Target, a rubrerythrin diiron-binding domain-containing protein from unclassified Candidatus Aminicenantes: MIINLNEIESFSPKEIISLAFHSEVKAEQVYLFLKEKIKNKLLRRKLDFLGYEEARHAELLKRFFNQKYPQESMPSPKISFWPEGKVSLTKSSSIKDLFIQALENEKIFENFYLSVSRLMKSPPLRHVFKYLSRVERTHYFIIKTELDLLEKFPDYYQVEDFHFGDELVHIGP

Starting design, a 76-residue minibinder: MTVKKRIYVIIEILKNVVMGLSSQRQDVYEALLSKFYEGKEVSVDNIIKSLEKTKKLLQKAIDGLEALQDEGVFPR

Structure prediction before any mutation:
């Protein structure tokens, strides 16, 4: 991880929320980028879901900011959680390489939110960041399942479209 | 459909249950914020409907595993 926790310890709560918000916006963009590299519909659906969830995290952080700091604008972030080069995959990267990168990113987010939650003195802020850490842990295991299937049961992705009735088709909006 | 492909279907169902539950957890958390931090009246009807769909998916996974037990693919 490039982020130095000692550097973040001097941040105000506004600055931490701003860092988290902008990092989630970037995370959505990363998942959309990875999705464009993949043709398999099952894997694209997972990347769509993950991107949608990151967009919801950004909106949650924005709502929390607006409630806590009414009539203020979200400041520009002091640092970037996603420095240029964090998405270092090439056009020759395998689907496994793309999912390994996604797995590492989710672990980074999980650890970031847990660490930040421990720095917060306000109970509502502590709870939000702890909640987000737990959600990112769920994302980690979603990606881990795909990696395990790619490695151990690659014929899984040769199954034709799964049709489970109407309940399966709409995850997200 | 082969036994292996039937198991893959059950796995995909469960993957969709996990994603649905993740989304519904956030829906409920946002309703909590709307109700108690923003002082808004909130409807949870769509959350209940989403949970009911996830419940049906989970039942389909249970039924699929039970069918495999009945056929002797897995012991009871």
């Amino acid at each position: 991880m490039i982020i130095n926790l000692n550097e973040i310890e001097s941040f105000s709560p506004k600055e931490i929320i701003s860092l988290a918000f902008h990092s989630e916006v970037k995370a959505e963009q990363v998942y959309l980028f990875l999705k464009e590299k993949i043709k398999n519909k099952l894997l694209r659906r997972k990347l769509d879901f993950l991107g949608y969830e990151e967009a919801r995290h950004a909106e949650l952080l924005k709502r929390f900011f607006n409630q806590k700091y009414p009539q203020e604008s979200m400041p520009s972030p002091k640092i970037s959680f996603w420095p240029e080069g964090k998405v270092s995959l090439t056009k020759s990267s395998s689907i496994k390489d793309l999912f390994i990168q996604a797995l590492e990113n989710e672990k980074i987010f999980e650890n970031f939110y847990l660490s930040v939650s421990r720095l917060m003195k306000s109970p509502p802020l502590r709870h939000v960041f702890k909640y987000l850490s737990r959600v990112e842990r769920t994302h980690y295991f979603i990606i881990k399942t795909e990696l395990d299937l790619l490695e151990k049961f690659p014929d899984y992705y040769q199954v034709e479209d799964f049709h489970f009735g109407d309940e399966l088709v709409h995850i997200g909006p | 459909m082969t036994v292996k492909k039937r198991i893959y279907v059950i796995i995909e169902i469960l993957k969709n249950v996990v994603m649905g539950l993740s989304s519904q957890r956030q829906d409920v958390y946002e309703a909590l914020l709307s109700k108690f931090y923003e002082g808004k009246e909130v409807s949870v009807d769509n959350i209940i409907k989403s949970l009911e769909k996830t419940k049906k998916l989970l039942q389909k996974a249970i039924d699929g595993l039970e069918a495999l037990q009945d056929e002797g693919v897995f012991p009871r």

The site is a long, mostly helical surface, and the binder lays its first helix along it. The start of that helix meets the target's F153, D155, Y156, F162 and F164. Its middle crosses the target's K46, F49, I142 and E146, and its far end reaches R56, L60, R63 and Y131.

The structures are computed, and so is the direction of every change in binding, with no measurement to confirm either. Every edit is to the binder, and each variant is compared with the incumbent, the best design up to that point.

## Variant 1: E12Q

E12Q is disfavored by the calculation. In the starting design, the binder's E12 forms a salt bridge with the target's K46, hydrogen-bonds to Y156 and lies against L42 and F162. Glutamine keeps the shape but gives up the charge, and the variant cannot be placed reliably on the target. There are thus no new contacts to read, though the result suggests that the charge pairing with K46 helps hold the helix in place.

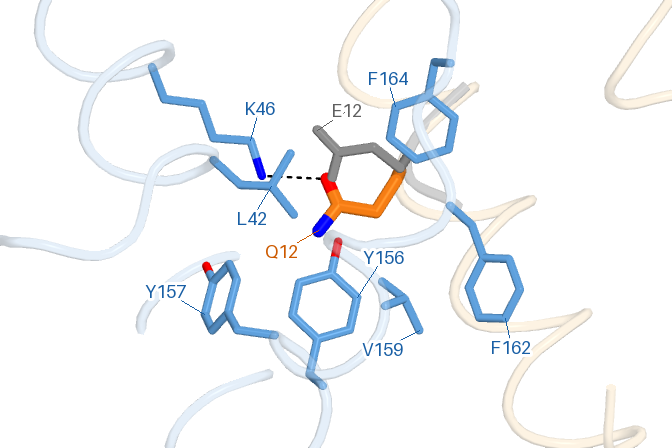
E12Q near the target's L42, K46, Y156 and F162, with the old side chain in gray, the new one in orange and target residues in blue. The close-ups each come from a single predicted structure, whose polar contacts are dashed; the text counts only contacts that most of the models share.

## Variant 2: Q26Y, Y37S, K60M

Together, Q26Y, Y37S and K60M rank worse. Beforehand, the binder's Q26 rests against the target's R56, its Y37 only grazes Q67 and P124, and its K60, on the second helix, has no lasting contact. Again the calculation finds no dependable binding arrangement. A tyrosine ring may crowd position 26, but the effect cannot be assigned to any one edit.

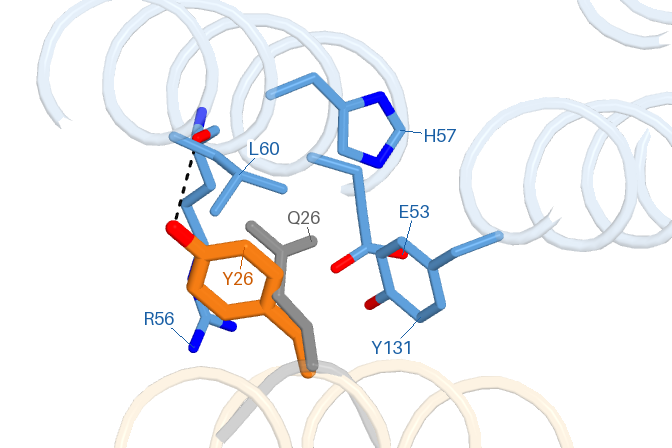
Q26Y with the target's E53, R56, H57, L60 and Y131.

## Variant 3: K15Q

With K15Q, predicted binding is much stronger. The binder's K15 has mixed surroundings: it makes a salt bridge with the target's E146 and a hydrogen bond to Y156, but it also sits close to the positive K46. Glutamine keeps the contact with T145 and hydrogen-bonds to E146 and the backbone of I142. Removing the repulsion while retaining a polar group probably outweighs the lost salt bridge.

Elsewhere, the binder's N16 gains a hydrogen bond to the target's R45 and its Q26 gains one to Y131, although its E12 now lies near the like-charged E146. K15Q is carried forward.

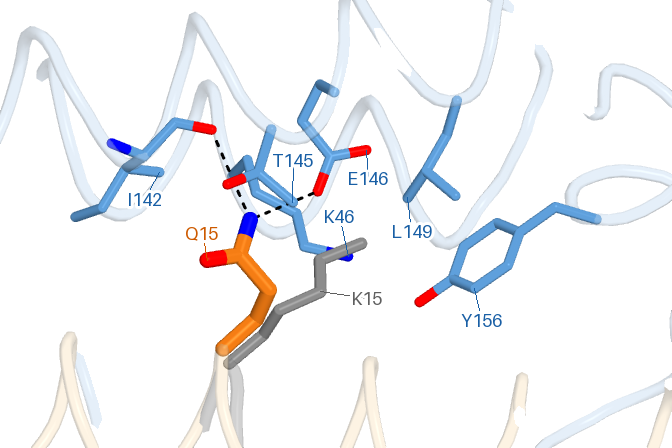
K15Q among the target's K46, I142, T145, E146 and Y156.

## Variant 4: Y29F

Y29F leaves predicted affinity about where it was. Either ring sits against the target's L60, V128 and Y131, so the hydroxyl appears dispensable in this largely hydrophobic patch. The binder's second helix loses its contacts with the target's E167, at no evident net cost. The incumbent stays.

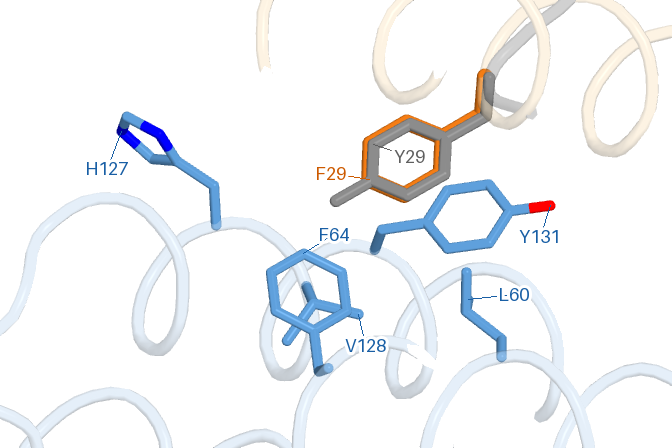
Y29F beside the target's L60, V128 and Y131.

## Variant 5: I13L

The I13L variant ranks level with the incumbent. Leucine touches the target's F164 just as isoleucine does, and the binder's E12 picks up some packing against Y156. These similarly sized hydrophobic side chains seem interchangeable here, and the edit is not kept.

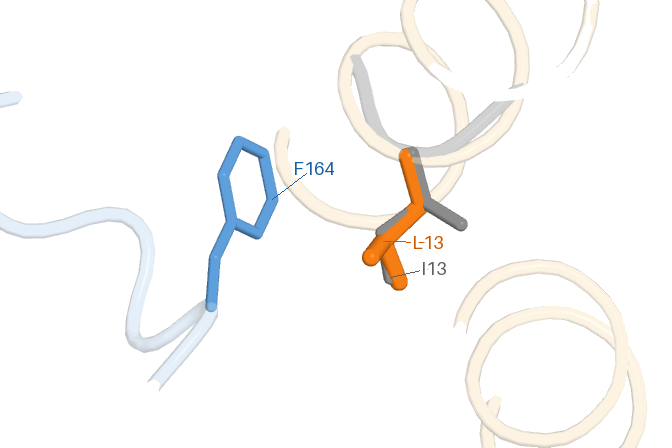
I13L next to the target's F164.

## Variant 6: L33F

L33F is a better predicted binder. The binder's L33 reaches only the target's F64, whereas phenylalanine spreads across R63, F64 and Q67. A broad ring can lie against both an aromatic neighbor and the aliphatic stems of long polar side chains, and that wider coverage probably explains the gain. Some packing is lost elsewhere, including that of the binder's I11 with the target's L149 and its Y37 with Q67. The incumbent now carries K15Q and L33F.

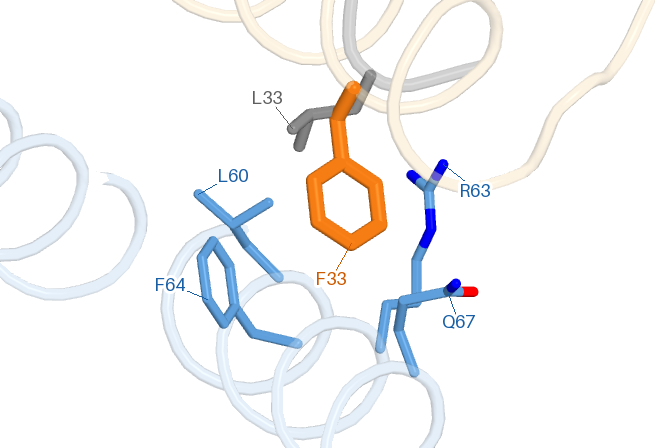
L33F with the target's L60, R63, F64 and Q67.

## Variant 7: S34D

Predicted affinity decreases with S34D. The binder's S34 hydrogen-bonds to the target's R63, and aspartate turns this into a salt bridge, which on paper looks attractive. However, R63 already pairs with the binder's E30 and E38, so another carboxylate may add little while crowding negative charge onto one face of the helix. The binder's K40 also comes close to the like-charged R63. Either effect could outweigh the new pairing and the regained contact of the binder's Y37 with Q67.

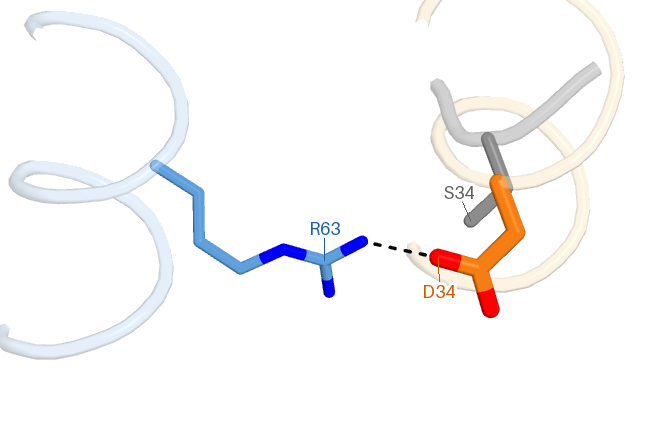
S34D and the target's R63.

## Variant 8: K53L

K53L makes no appreciable difference to predicted binding. On the binder's second helix, K53 only brushes the target's V169, and leucine has an equally marginal contact with E167. A hydrophobic side chain presumably has too little to bury against here, and the lysine stays.

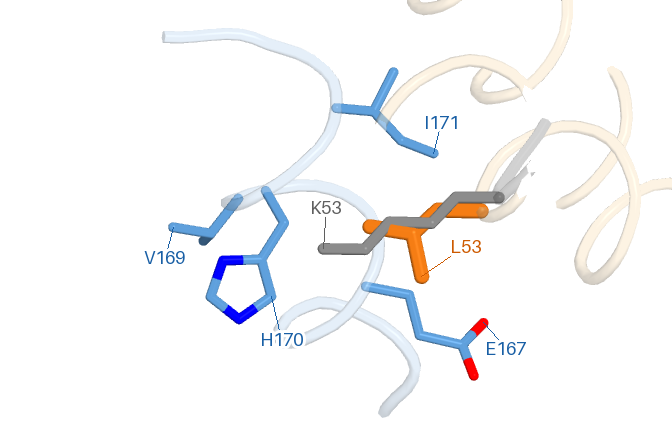
K53L near the target's E167, V169, H170 and I171.

## Variant 9: D27K

The charge reversal D27K gives a poorer predicted binder. The binder's D27 forms a salt bridge with the target's R56, which lysine cannot do, and the new side chain makes only a glancing contact with H170. A helical turn away, the binder's S23 loses its hydrogen bonds to R56, including the one involving backbone. The aspartate therefore seems to help hold this arginine within a larger polar network.

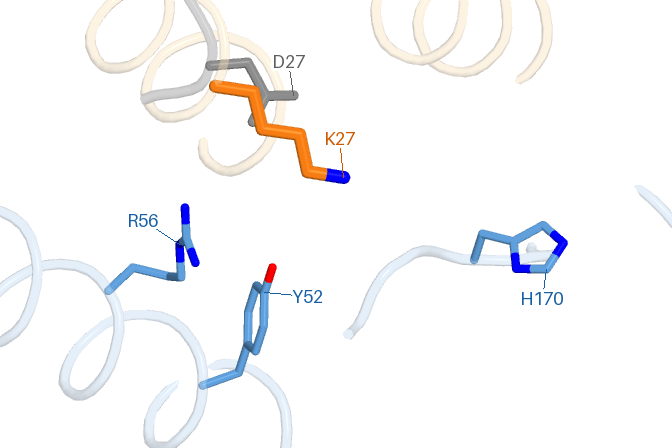
D27K with the target's Y52, R56 and H170.

## Variant 10: K4E, Q26I, D27P

The combination of K4E, Q26I and D27P ranks far worse. In the incumbent, the binder's K4 pairs with the target's D155, its Q26 contacts R56 and hydrogen-bonds to Y131, and its D27 pairs with R56. No trustworthy complex emerges after the edits.

Each has a plausible cost. Glutamate would face a like charge, isoleucine cannot make side-chain hydrogen bonds, and proline removes an acid while tending to break a helix. Their individual shares remain unknown.

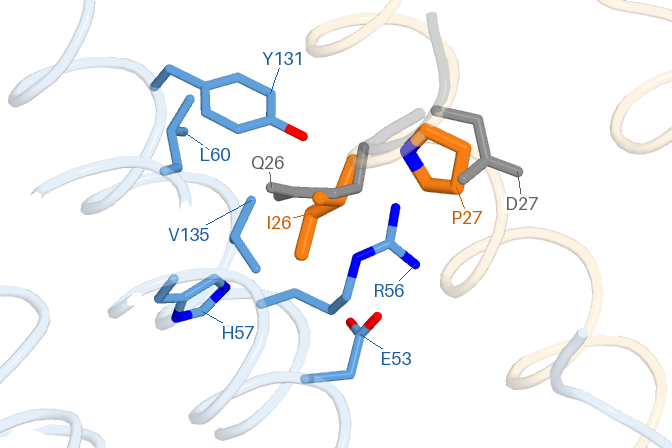
Q26I and D27P near the target's E53, R56, H57 and Y131.

## Variant 11: E12L

Predicted binding is weaker with E12L. The binder's E12 bridges to the target's K46, hydrogen-bonds to Y156 and lies against F162 and F164, while leucine merely rests against Y156. The binder's Q15 and N16 also lose their hydrogen bonds to the target's I142 backbone and R45, respectively.

Escaping the negative E146 nearby evidently does not compensate. Since glutamine is also disfavored here, the carboxylate itself is probably what counts, despite the aromatic surroundings.

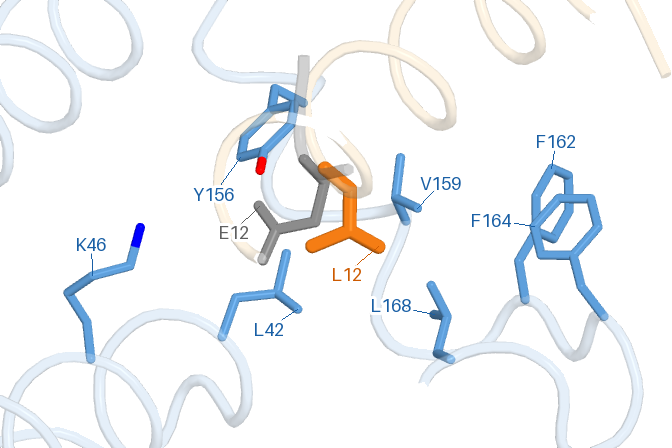
E12L among the target's L42, K46, Y156, F162 and F164.

## Variant 12: I11K

The calculation disfavors I11K. The binder's I11 sits against the target's Y156, and lysine trades that contact for one with L149. The binder's Q15 also slips off the target's T145, although its E12 is no longer close to E146. The likely cost is replacing a compact hydrophobic side chain with a flexible, charged one that finds no acidic partner.

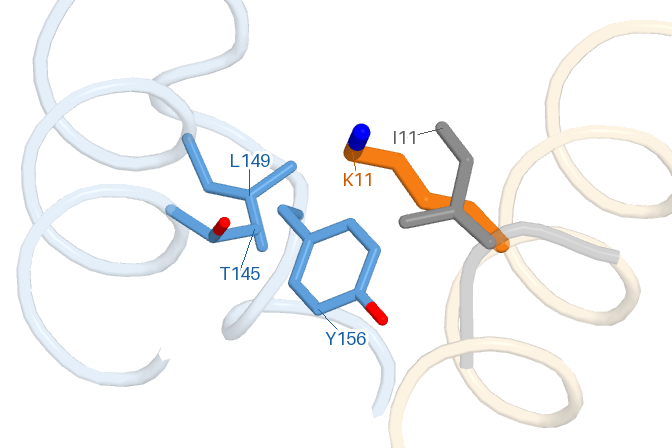
I11K beside the target's T145, L149 and Y156.

## Variant 13: I13V, Q15I, Y37F

Predicted affinity decreases sharply when I13V, Q15I and Y37F are combined. Shortening the binder's I13 to valine loses its contact with the target's F164. Isoleucine at position 15 touches K46 and T145 but cannot make glutamine's hydrogen bonds to I142 and E146. At position 37, phenylalanine keeps tyrosine's contact with F64 and the backbone hydrogen bond with Q67, while exchanging packing against P124 for packing against Q67.

The binder also shifts on the target, its E12 leaving F162 and its S23 losing the backbone hydrogen bond with R56. The lost polar contacts at position 15 are a reasonable suspect, but this variant does not isolate them.

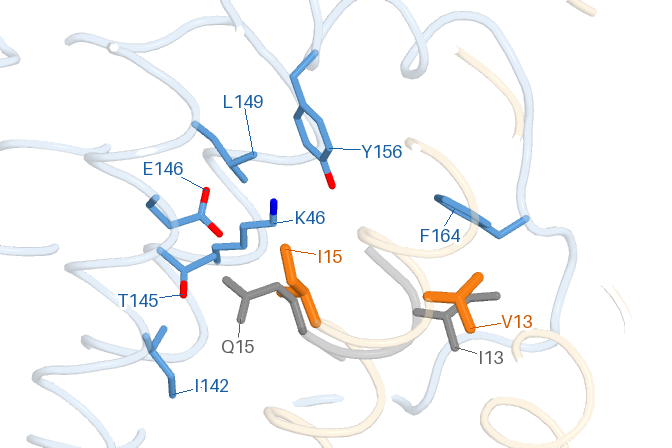
Q15I and I13V with the target's K46, I142, T145, E146 and F164.

## Variant 14: E30D

E30D is essentially neutral in the calculation. The binder's E30 spans the target's R56 and R63, while the shorter aspartate reaches only R56. Meanwhile, the binder's Q26 leaves R56, hydrogen-bonds to the target's E53 and H57, and touches V135. These new contacts may offset the lost salt bridge. The incumbent keeps its glutamate.

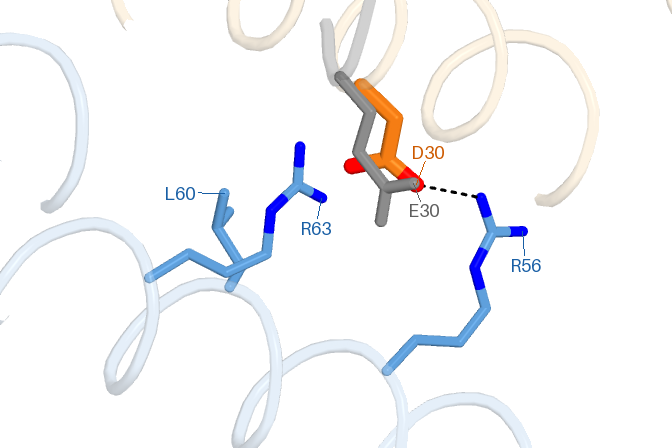
E30D with the target's R56, L60 and R63.

## Variant 15: N16E, Q26A, Y29F

Taken together, N16E, Q26A and Y29F are favored by the calculation. The binder's N16 hydrogen-bonds to the target's R45, and glutamate makes this a salt bridge while also reaching F164. The binder's M19 gains contact with R45 as well. Alanine at position 26 gives up glutamine's hydrogen bonding with Y131 and only skims that residue and R56. Phenylalanine at position 29 keeps the contacts with L60, V128 and Y131. The binder's S23 loses a hydrogen bond to R56 but retains the backbone one.

Y29F was neutral alone in an earlier incumbent, which points toward the other edits. The new salt bridge is an appealing explanation, but alanine also favors helix formation, and neither edit was tried alone. All three are carried forward.

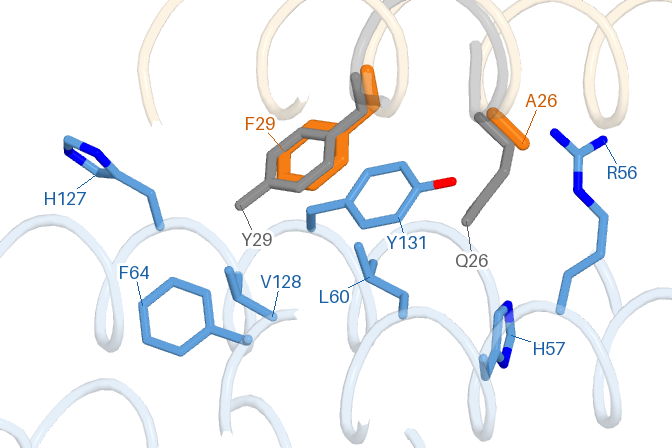
Y29F and Q26A near the target's R56, L60, V128 and Y131.

## The resulting design

The best design overall carries K15Q, N16E, Q26A, Y29F and L33F. It ranks far better than the start, and its interface is predicted with confidence.

Final sequence: MTVKKRIYVIIEILQEVVMGLSSQRADVFEALFSKFYEGKEVSVDNIIKSLEKTKKLLQKAIDGLEALQDEGVFPR

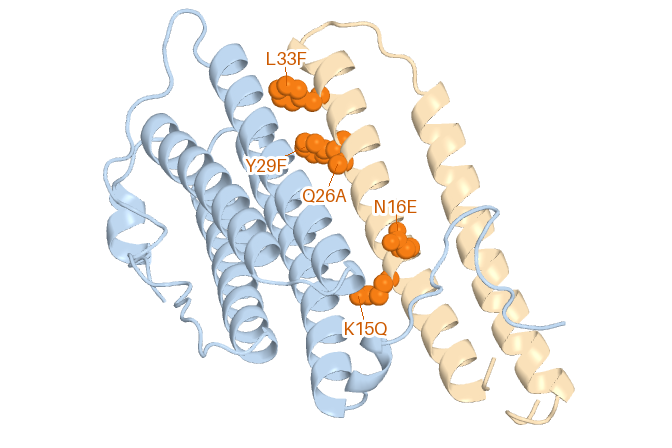
The whole final complex, with the target in pale blue, the binder in pale orange and the side chains that differ from the start as orange spheres.

## What this target wants

The predictions favor a long helix that alternates hydrophobic patches with well-placed acids. Near its start, the binder's Y8, V9 and I11 cover the target's F153, F162, L149 and Y156, and position 11 prefers isoleucine to lysine. In the middle, they favor glutamate at binder position 12 to pair with the target's K46, and neutral, polar glutamine at 15 to hydrogen-bond with E146 and the I142 backbone. Glutamate at 16 complements the target's R45, though its support comes from a combined edit.

Farther along, the favored binder has acids at 27 and 30 facing the target's R56, an aromatic ring at 29 against L60, V128 and Y131, phenylalanine at 33 over R63 and F64, and serine at 34. There is some latitude: isoleucine or leucine at 13, tyrosine or phenylalanine at 29, either acid at 30, and lysine or leucine at the peripheral 53. Alanine is accommodated at 26, whereas tyrosine and isoleucine appear there only in disfavored combinations.

The calculations argue against removing the charge at binder position 12, placing lysine at 11, 15 or 27, and adding aspartate at 34. A salt bridge alone is no guarantee of stronger predicted binding on this surface, so each charge has to be judged together with the charges around it.